The starting design is a 125-residue nanobody modelled against a helix-turn-helix domain-containing protein, with its CDR3 loop lying along an exposed strand of the target.

Target sequence: MFENYDDVVHVEDLMEMLDIGRNKAYELLQSGKVKSFKIGKSYRIPKVCIQQYVLSKVNMKIEEFTGNSY

Starting sequence: QVQLVESGGGLVQAGGSLRLSCAASGSLSNFGIIGWYRQAPGKQRELVAAILSSFIADYADSVKGRFTISRGNAKNTVYLQMNSLSVEDTAVYYCAAGEFEFGSSVEDEDKYDYWGQGTQVTVSS

Predicted structure:
Amino acid sequence: MFENYDDVVHVEDLMEMLDIGRNKAYELLQSGKVKSFKIGKSYRIPKVCIQQYVLSKVNMKIEEFTGNSY
Amino acid sequence: QVQLVESGGGLVQAGGSLRLSCAASGSLSNFGIIGWYRQAPGKQRELVAAILSSFIADYADSVKGRFTISRGNAKNTVYLQMNSLSVEDTAVYYCAAGEFEFGSSVEDEDKYDYWGQGTQVTVSS
């Protein structure tokens, strides 16, 4: 997943990878839904943290879908 | 209780390469993060590279593409490979070990509990 991206990326890459605007990207980073660290004021985002966010969102939707057949 | 010793510094011509080593008296695998800092005369000490216990590494923008941080085969060594050196890279280079936490700045020196004595790198034109 995201094979053409570096192991650690910046906000602009997060926006492209998730197809989201800058405000939403910073919201995800500031809330900790996408885990990151900083060098200075610059967000540094491990690709695995983005992958984990995507997988958790799919799992949540899959669980919601399968759970309603109950 | 863990001591860090840097080595591999010295004089080098611009465009040249050096490989710094950071050797620990114990295992570095117990630390969440290992960083390389540098301090040029009259300047503040700055982070140049960091590597997490998960082997995820990142770099200050000024050295990205030229420097590579790596962990050695032994659990007690971290390296900094420095290529395409210029006069602006002249500094004392320090190895530091500490704890990692998401959401924090890895540049904050307070995160590093152990520091080496430094090794001088001098790049001549």

With each chain numbered sequentially, binder residues Gly103, Ser104 and Val106 form backbone hydrogen bonds with target Ser36 and Lys38. Binder side chains cover target Phe37, Ile39, Pro46 and Cys49, while the binder's Asp58 and Asp61 form salt bridges with target Arg44. All structures and binding outcomes here are computed, not measured. Each design adds one binder mutation to the baseline, the best design up to that point.

The first mutation is glycine 103 to threonine, where CDR3 pairs with the backbone of target Ser36. Predicted engagement of the target wanes sharply, and glycine stays. No reliable pose emerges, possibly because a branched side chain crowds the pairing or resists the backbone shape it needs.

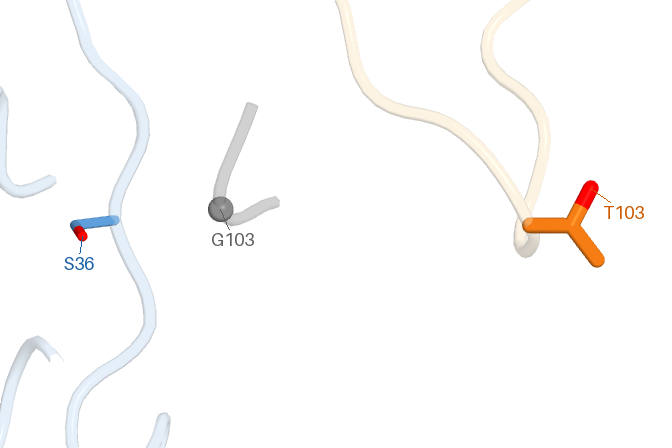
Glycine 103 to threonine is overlaid on the baseline pose beside target Ser36, with the old residue gray, the new one orange and the target blue. The close-ups each come from a single predicted structure, whose polar contacts are dashed; only those that persist from model to model count as bonds in the text.

Phenylalanine 100 to tyrosine modifies a ring that rests against target Phe37. Predicted affinity falls steeply, and the mutation is dropped. The binder can no longer be placed with confidence, which suggests that the added hydroxyl is poorly accommodated in this nonpolar contact.

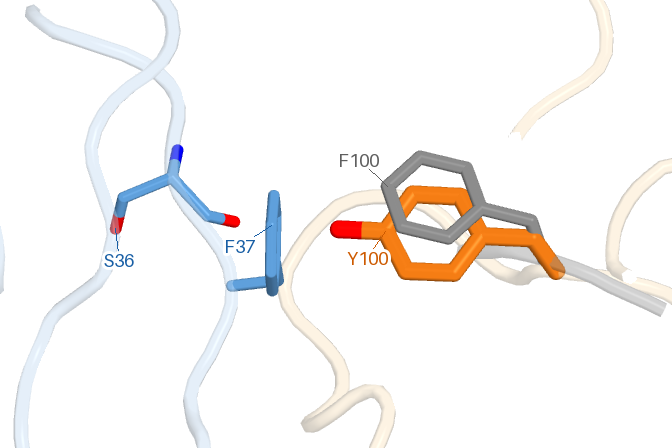
Phenylalanine 100 to tyrosine is overlaid on the baseline pose near target Ser36 and Phe37.

In CDR2, aspartate 58 to lysine replaces a residue that touches target Val8, Phe37 and Ile39 and forms a salt bridge with Arg44. This design is a far weaker predicted binder than the baseline, so aspartate remains. Its pose is uncertain, probably because attraction to the arginine has become repulsion.

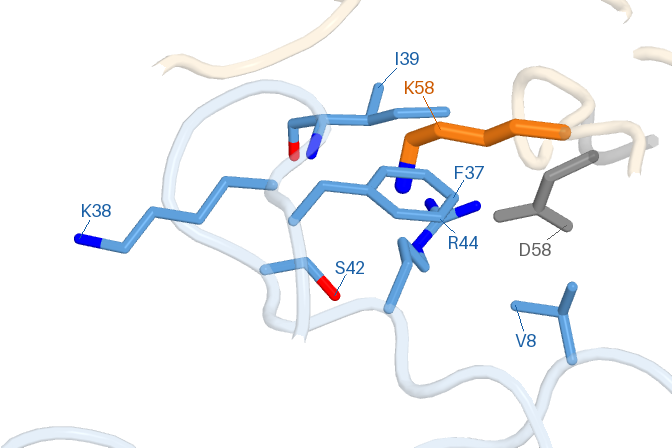
Aspartate 58 to lysine is superimposed on the baseline pose among target residues including Val8, Phe37, Ile39 and Arg44.

Phenylalanine 102 to methionine changes the CDR3 side chain covering target Lys35, Ser36 and Cys49. Modelled engagement drops markedly, and the baseline stands. There is no dependable pose to inspect, but a flexible chain may be a poor substitute for a broad, rigid ring.

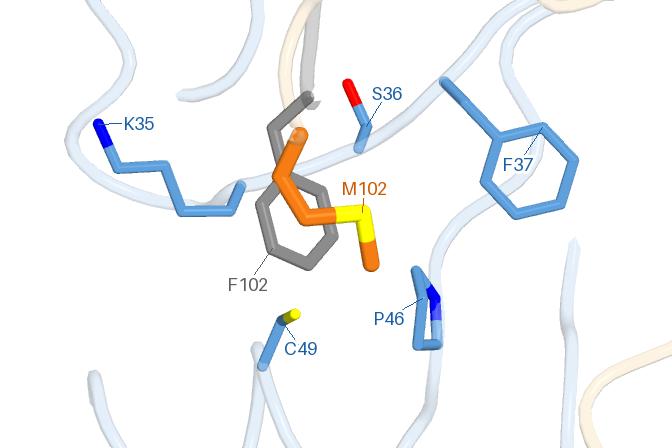
Phenylalanine 102 to methionine is shown with target Lys35, Ser36, Phe37, Pro46 and Cys49.

Valine 106 to isoleucine enlarges a residue that contacts target Phe37 and Ile39 and pairs with the backbone of Lys38. Predicted affinity rises, and this design becomes the baseline. Isoleucine keeps the same partners, while binder Leu52 now reaches target Phe37 and binder Lys64 forms a salt bridge with target Asp6. The extra carbon plausibly fills the hydrophobic patch better while preserving the branching that suits a strand.

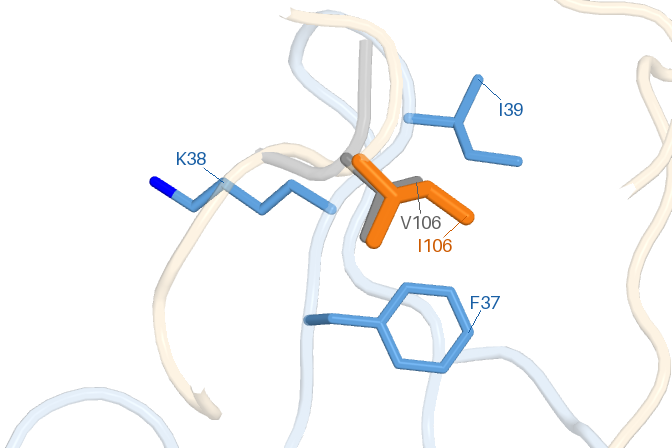
Valine 106 to isoleucine appears against target Phe37, Lys38 and Ile39.

Serine 104 to glutamine lengthens a residue whose only contact is a main-chain hydrogen bond with target Lys38. The design is comparable to the baseline in predicted binding and is not adopted. The bond survives and glutamine adds no contact, so the side chain probably points away from the target.

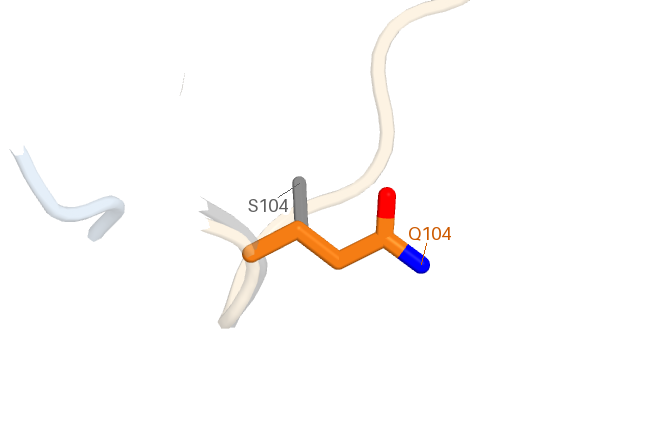
Serine 104 to glutamine is shown, with no target residue close enough to draw.

Serine 104 to proline places a ring at the same link to target Lys38. Computed engagement weakens greatly, and serine is kept. No credible pose is found. Proline has no amide hydrogen to donate and restricts the backbone, either of which could disrupt strand pairing.

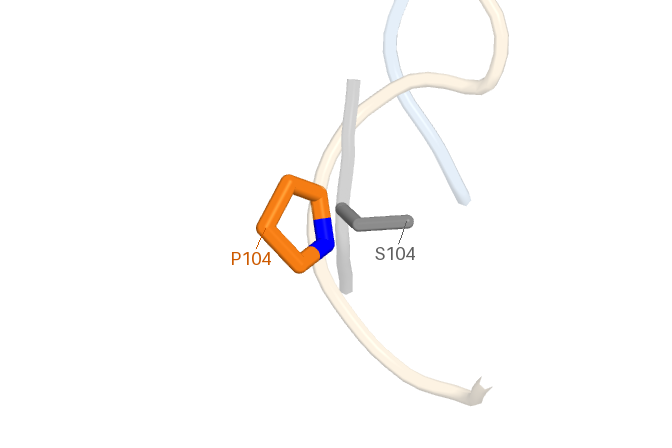
Serine 104 to proline is overlaid on the baseline pose, with no target residue within drawing range.

Phenylalanine 102 to tryptophan sets a larger side chain over target Lys35, Ser36 and Cys49. Expected affinity rises, and the mutation is carried forward alongside Ile106. Tryptophan retains those contacts and also reaches target Pro46, so its wider aromatic face likely covers more of this surface.

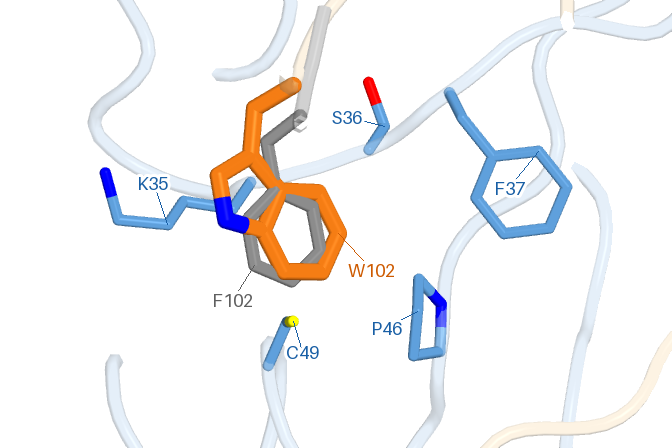
Phenylalanine 102 to tryptophan appears with target Lys35, Ser36, Phe37, Pro46 and Cys49.

Isoleucine 106 to aspartate alters the residue lying against target Phe37 and Ile39 and bonded to the Lys38 backbone. The result is a much weaker predicted binder, and isoleucine stays. The complex is no longer well defined, presumably because a carboxylate gives up hydrophobic packing and is costly to remove from water.

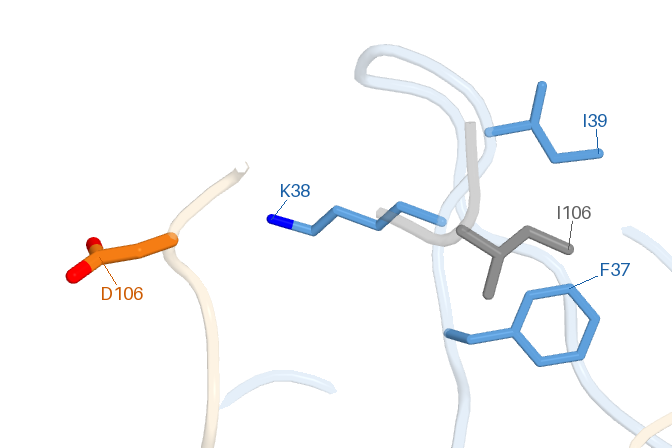
Isoleucine 106 to aspartate is superimposed on the baseline pose beside target Phe37, Lys38 and Ile39.

Tryptophan 102 to leucine exchanges the side chain spanning target Lys35, Ser36, Pro46 and Cys49. Predicted engagement declines steeply, and tryptophan is retained. As with methionine, no trustworthy pose results, suggesting that this site needs a flat aromatic surface and that hydrophobicity alone is insufficient.

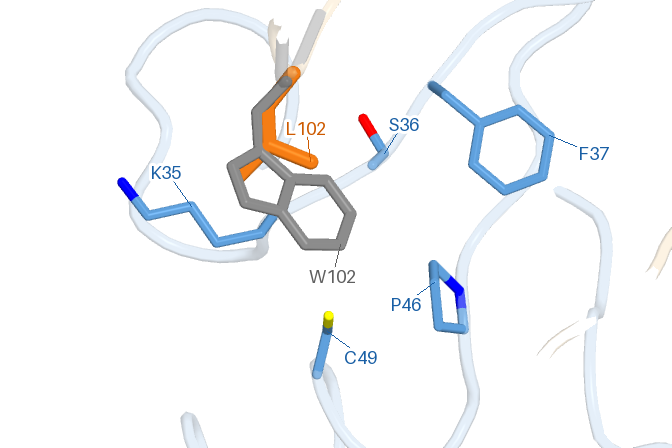
Tryptophan 102 to leucine is shown near target Lys35, Ser36, Phe37, Pro46 and Cys49.

Serine 105 to aspartate modifies a residue that, in the current baseline, touches target Lys38 and hydrogen bonds to the backbone of Gly40. Modelled affinity rises, and Asp105 joins the baseline. It keeps the hydrogen bond and rests against Gly40 instead of Lys38, while binder Glu107 loses its own bond to Gly40. A closer fit against this target loop may explain the gain, as no salt bridge to Lys38 appears.

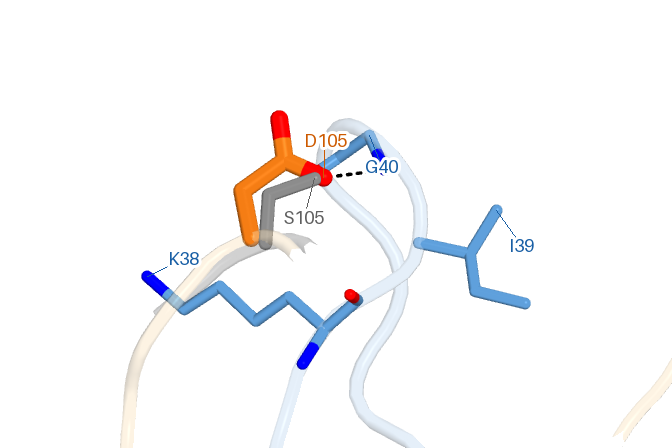
Serine 105 to aspartate appears beside target Lys38, Ile39 and Gly40.

Leucine 52 to lysine changes a CDR2 residue in contact with target Phe37. This design is predicted to bind far more weakly than the baseline and is set aside. Its placement is unresolved, and the likely cost is a charge brought up against the target's hydrophobic patch.

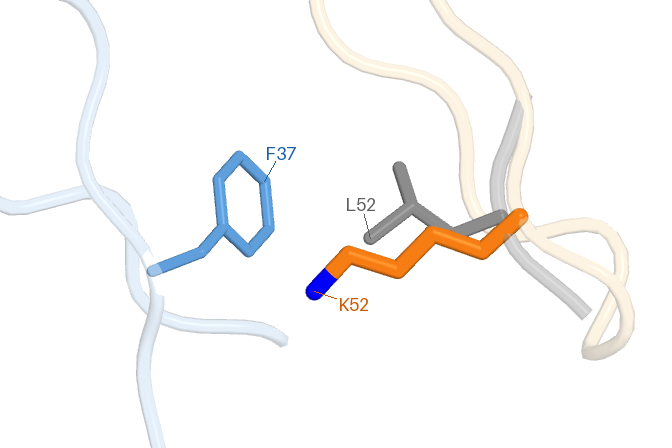
Leucine 52 to lysine is overlaid on the baseline pose next to target Phe37.

Aspartate 105 to glutamate extends the side chain that touches and hydrogen bonds to target Gly40. Predicted engagement wanes, so aspartate remains. Glutamate leaves Gly40 for target Lys38, binder Glu107 regains its bond to Gly40, and binder Leu47 loses contact with target Ile39. Since the charge is unchanged, the extra length is probably responsible.

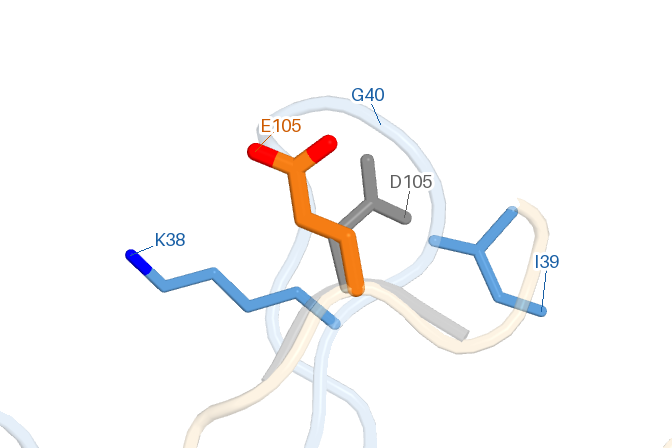
Aspartate 105 to glutamate is shown with target Lys38, Ile39 and Gly40.

Phenylalanine 55 to glycine removes a CDR2 side chain that has no consistent contact with the target. Computed affinity rises, and Gly55 is carried forward. Glycine makes no lasting contact either, and binder Leu52 no longer touches target Phe37. The contacts do not explain the improvement, although glycine may let the loop adopt a more favorable shape.

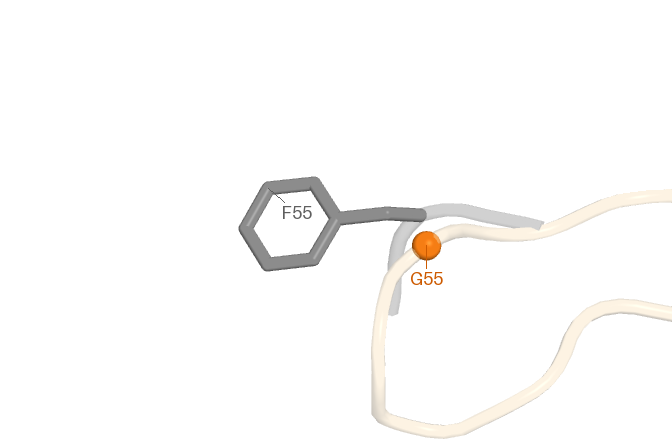
Phenylalanine 55 to glycine is shown, with no target residue near enough to include.

Aspartate 105 to tyrosine puts an aromatic ring in place of the group bonded to target Gly40. The design is a weaker predicted binder than the baseline and is not kept. Like glutamate, tyrosine lies against target Lys38, with binder Glu107 recovering its bond to Gly40 and binder Leu47 parting from target Ile39. The repeated pattern suggests that larger side chains fit poorly beside Gly40.

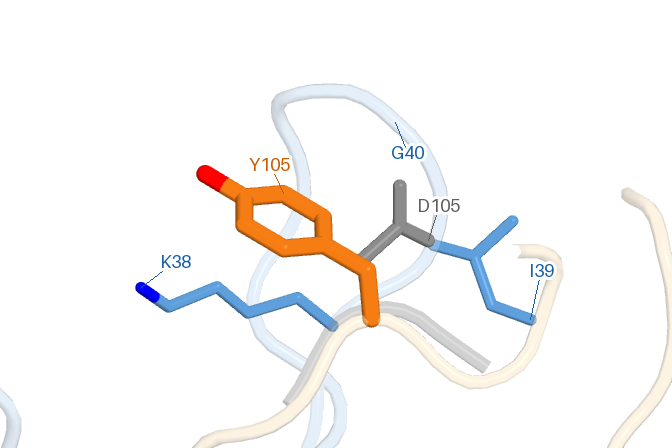
Aspartate 105 to tyrosine appears near target Lys38, Ile39 and Gly40.

Aspartate 105 to asparagine offers target Gly40 a neutral partner of similar size. Modelled engagement persists essentially unchanged, and the baseline keeps aspartate. Asparagine preserves both the packing and the hydrogen bond, and binder Glu107 also bonds to Gly40. Size and hydrogen bonding therefore seem to matter more here than charge.

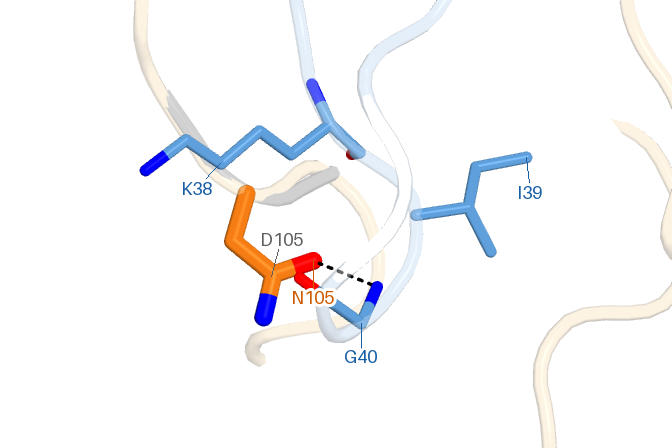
Aspartate 105 to asparagine is shown beside target Lys38, Ile39 and Gly40.

Tyrosine 59 to proline modifies a CDR2 residue that hydrogen bonds to target Arg44 through its backbone. Predicted affinity holds steady, and tyrosine stays. The bond persists, binder Asp61 gains a hydrogen bond to target His10, and binder Asp58 loses its packing against Arg44. Proline is probably tolerated because this backbone bond uses the carbonyl oxygen, which it still provides.

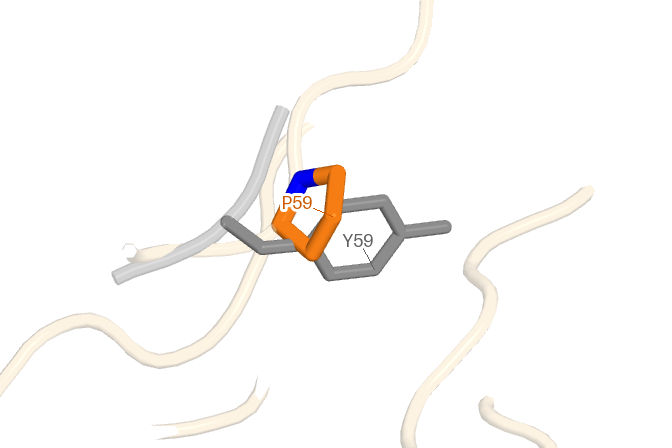
Tyrosine 59 to proline is shown, with no target residue within drawing range.

Isoleucine 56 to leucine moves the branch in a side chain resting on target Pro46. Predicted binding is comparable to that of the baseline, which is retained. Leucine touches target Asp7 and Val8 as well as Pro46, but these added contacts apparently contribute little.

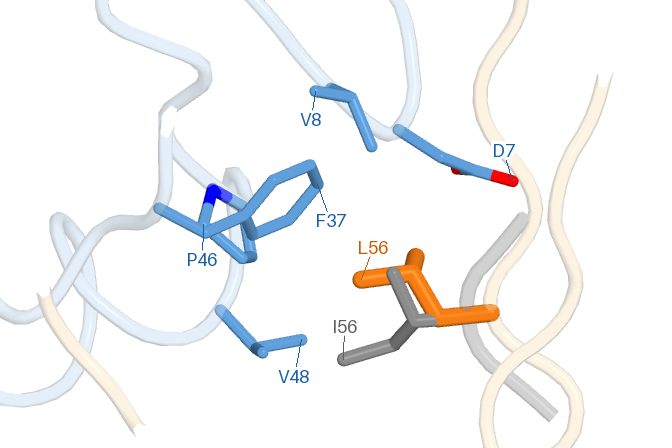
Isoleucine 56 to leucine appears among target Asp7, Val8, Phe37, Pro46 and Val48.

Serine 104 to threonine adds a methyl group where the binder pairs with the backbone of target Lys38. Computed engagement is about the same, and serine remains. Threonine makes only that backbone bond, consistent with a position where the side chain matters little provided the main chain can pair.

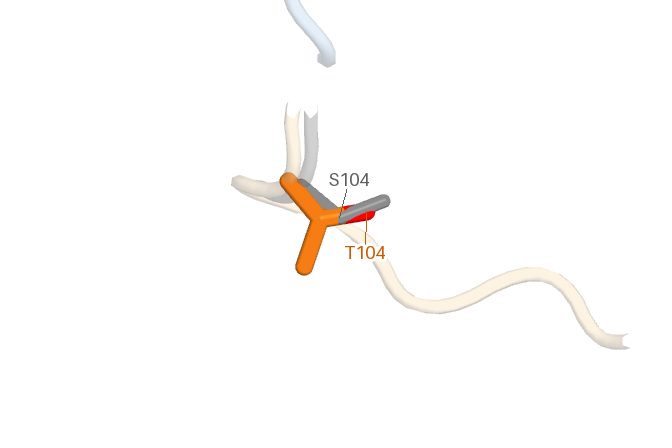
Serine 104 to threonine is shown, with no target residue close enough to draw.

The best design of the series combines phenylalanine 55 to glycine, phenylalanine 102 to tryptophan, serine 105 to aspartate and valine 106 to isoleucine. It ranks far above the starting design in predicted binding, and its interface is modelled with confidence.

Final sequence: QVQLVESGGGLVQAGGSLRLSCAASGSLSNFGIIGWYRQAPGKQRELVAAILSSGIADYADSVKGRFTISRGNAKNTVYLQMNSLSVEDTAVYYCAAGEFEWGSDIEDEDKYDYWGQGTQVTVSS

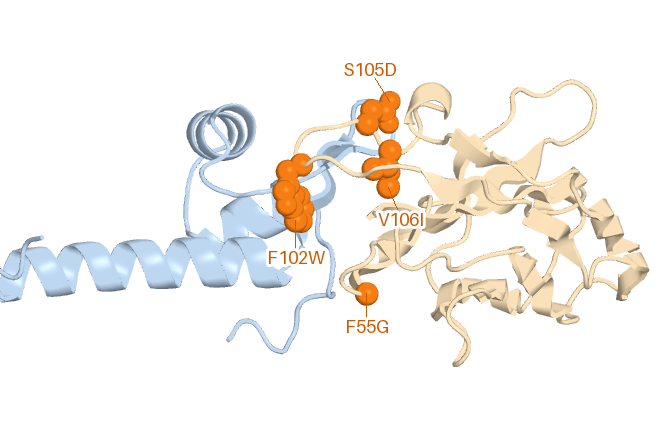
The whole final complex is shown with the target pale blue, the binder pale orange and the side chains that differ from the start as orange spheres.

The predictions favor a binder that pairs its CDR3 backbone with target Ser36 and Lys38 and covers the neighboring nonpolar surface. On the binder, this means glycine at 103, phenylalanine at 100 against target Phe37, isoleucine at 106 against Phe37 and Ile39, and an aromatic residue at 102, preferably tryptophan, reaching Pro46 and Cys49. Around this core, they favor aspartate or asparagine at binder position 105 beside target Gly40, and aspartate at 58 facing target Arg44. The best design also has framework salt bridges from Asp61 and Lys64 to target Arg44 and Asp6, though neither binder position is varied. Glycine is preferred to phenylalanine at binder position 55 for reasons that remain unclear, while 56 accepts leucine, 59 accepts proline, and 104 accepts glutamine or threonine.

The binder changes that the predictions disfavor most are lysine at 52 or 58, aspartate at 106, an added hydroxyl at 100, loss of the aromatic ring at 102, and threonine at 103 or proline at 104 within the paired segment. Long or bulky side chains at 105 carry a smaller but clear predicted cost.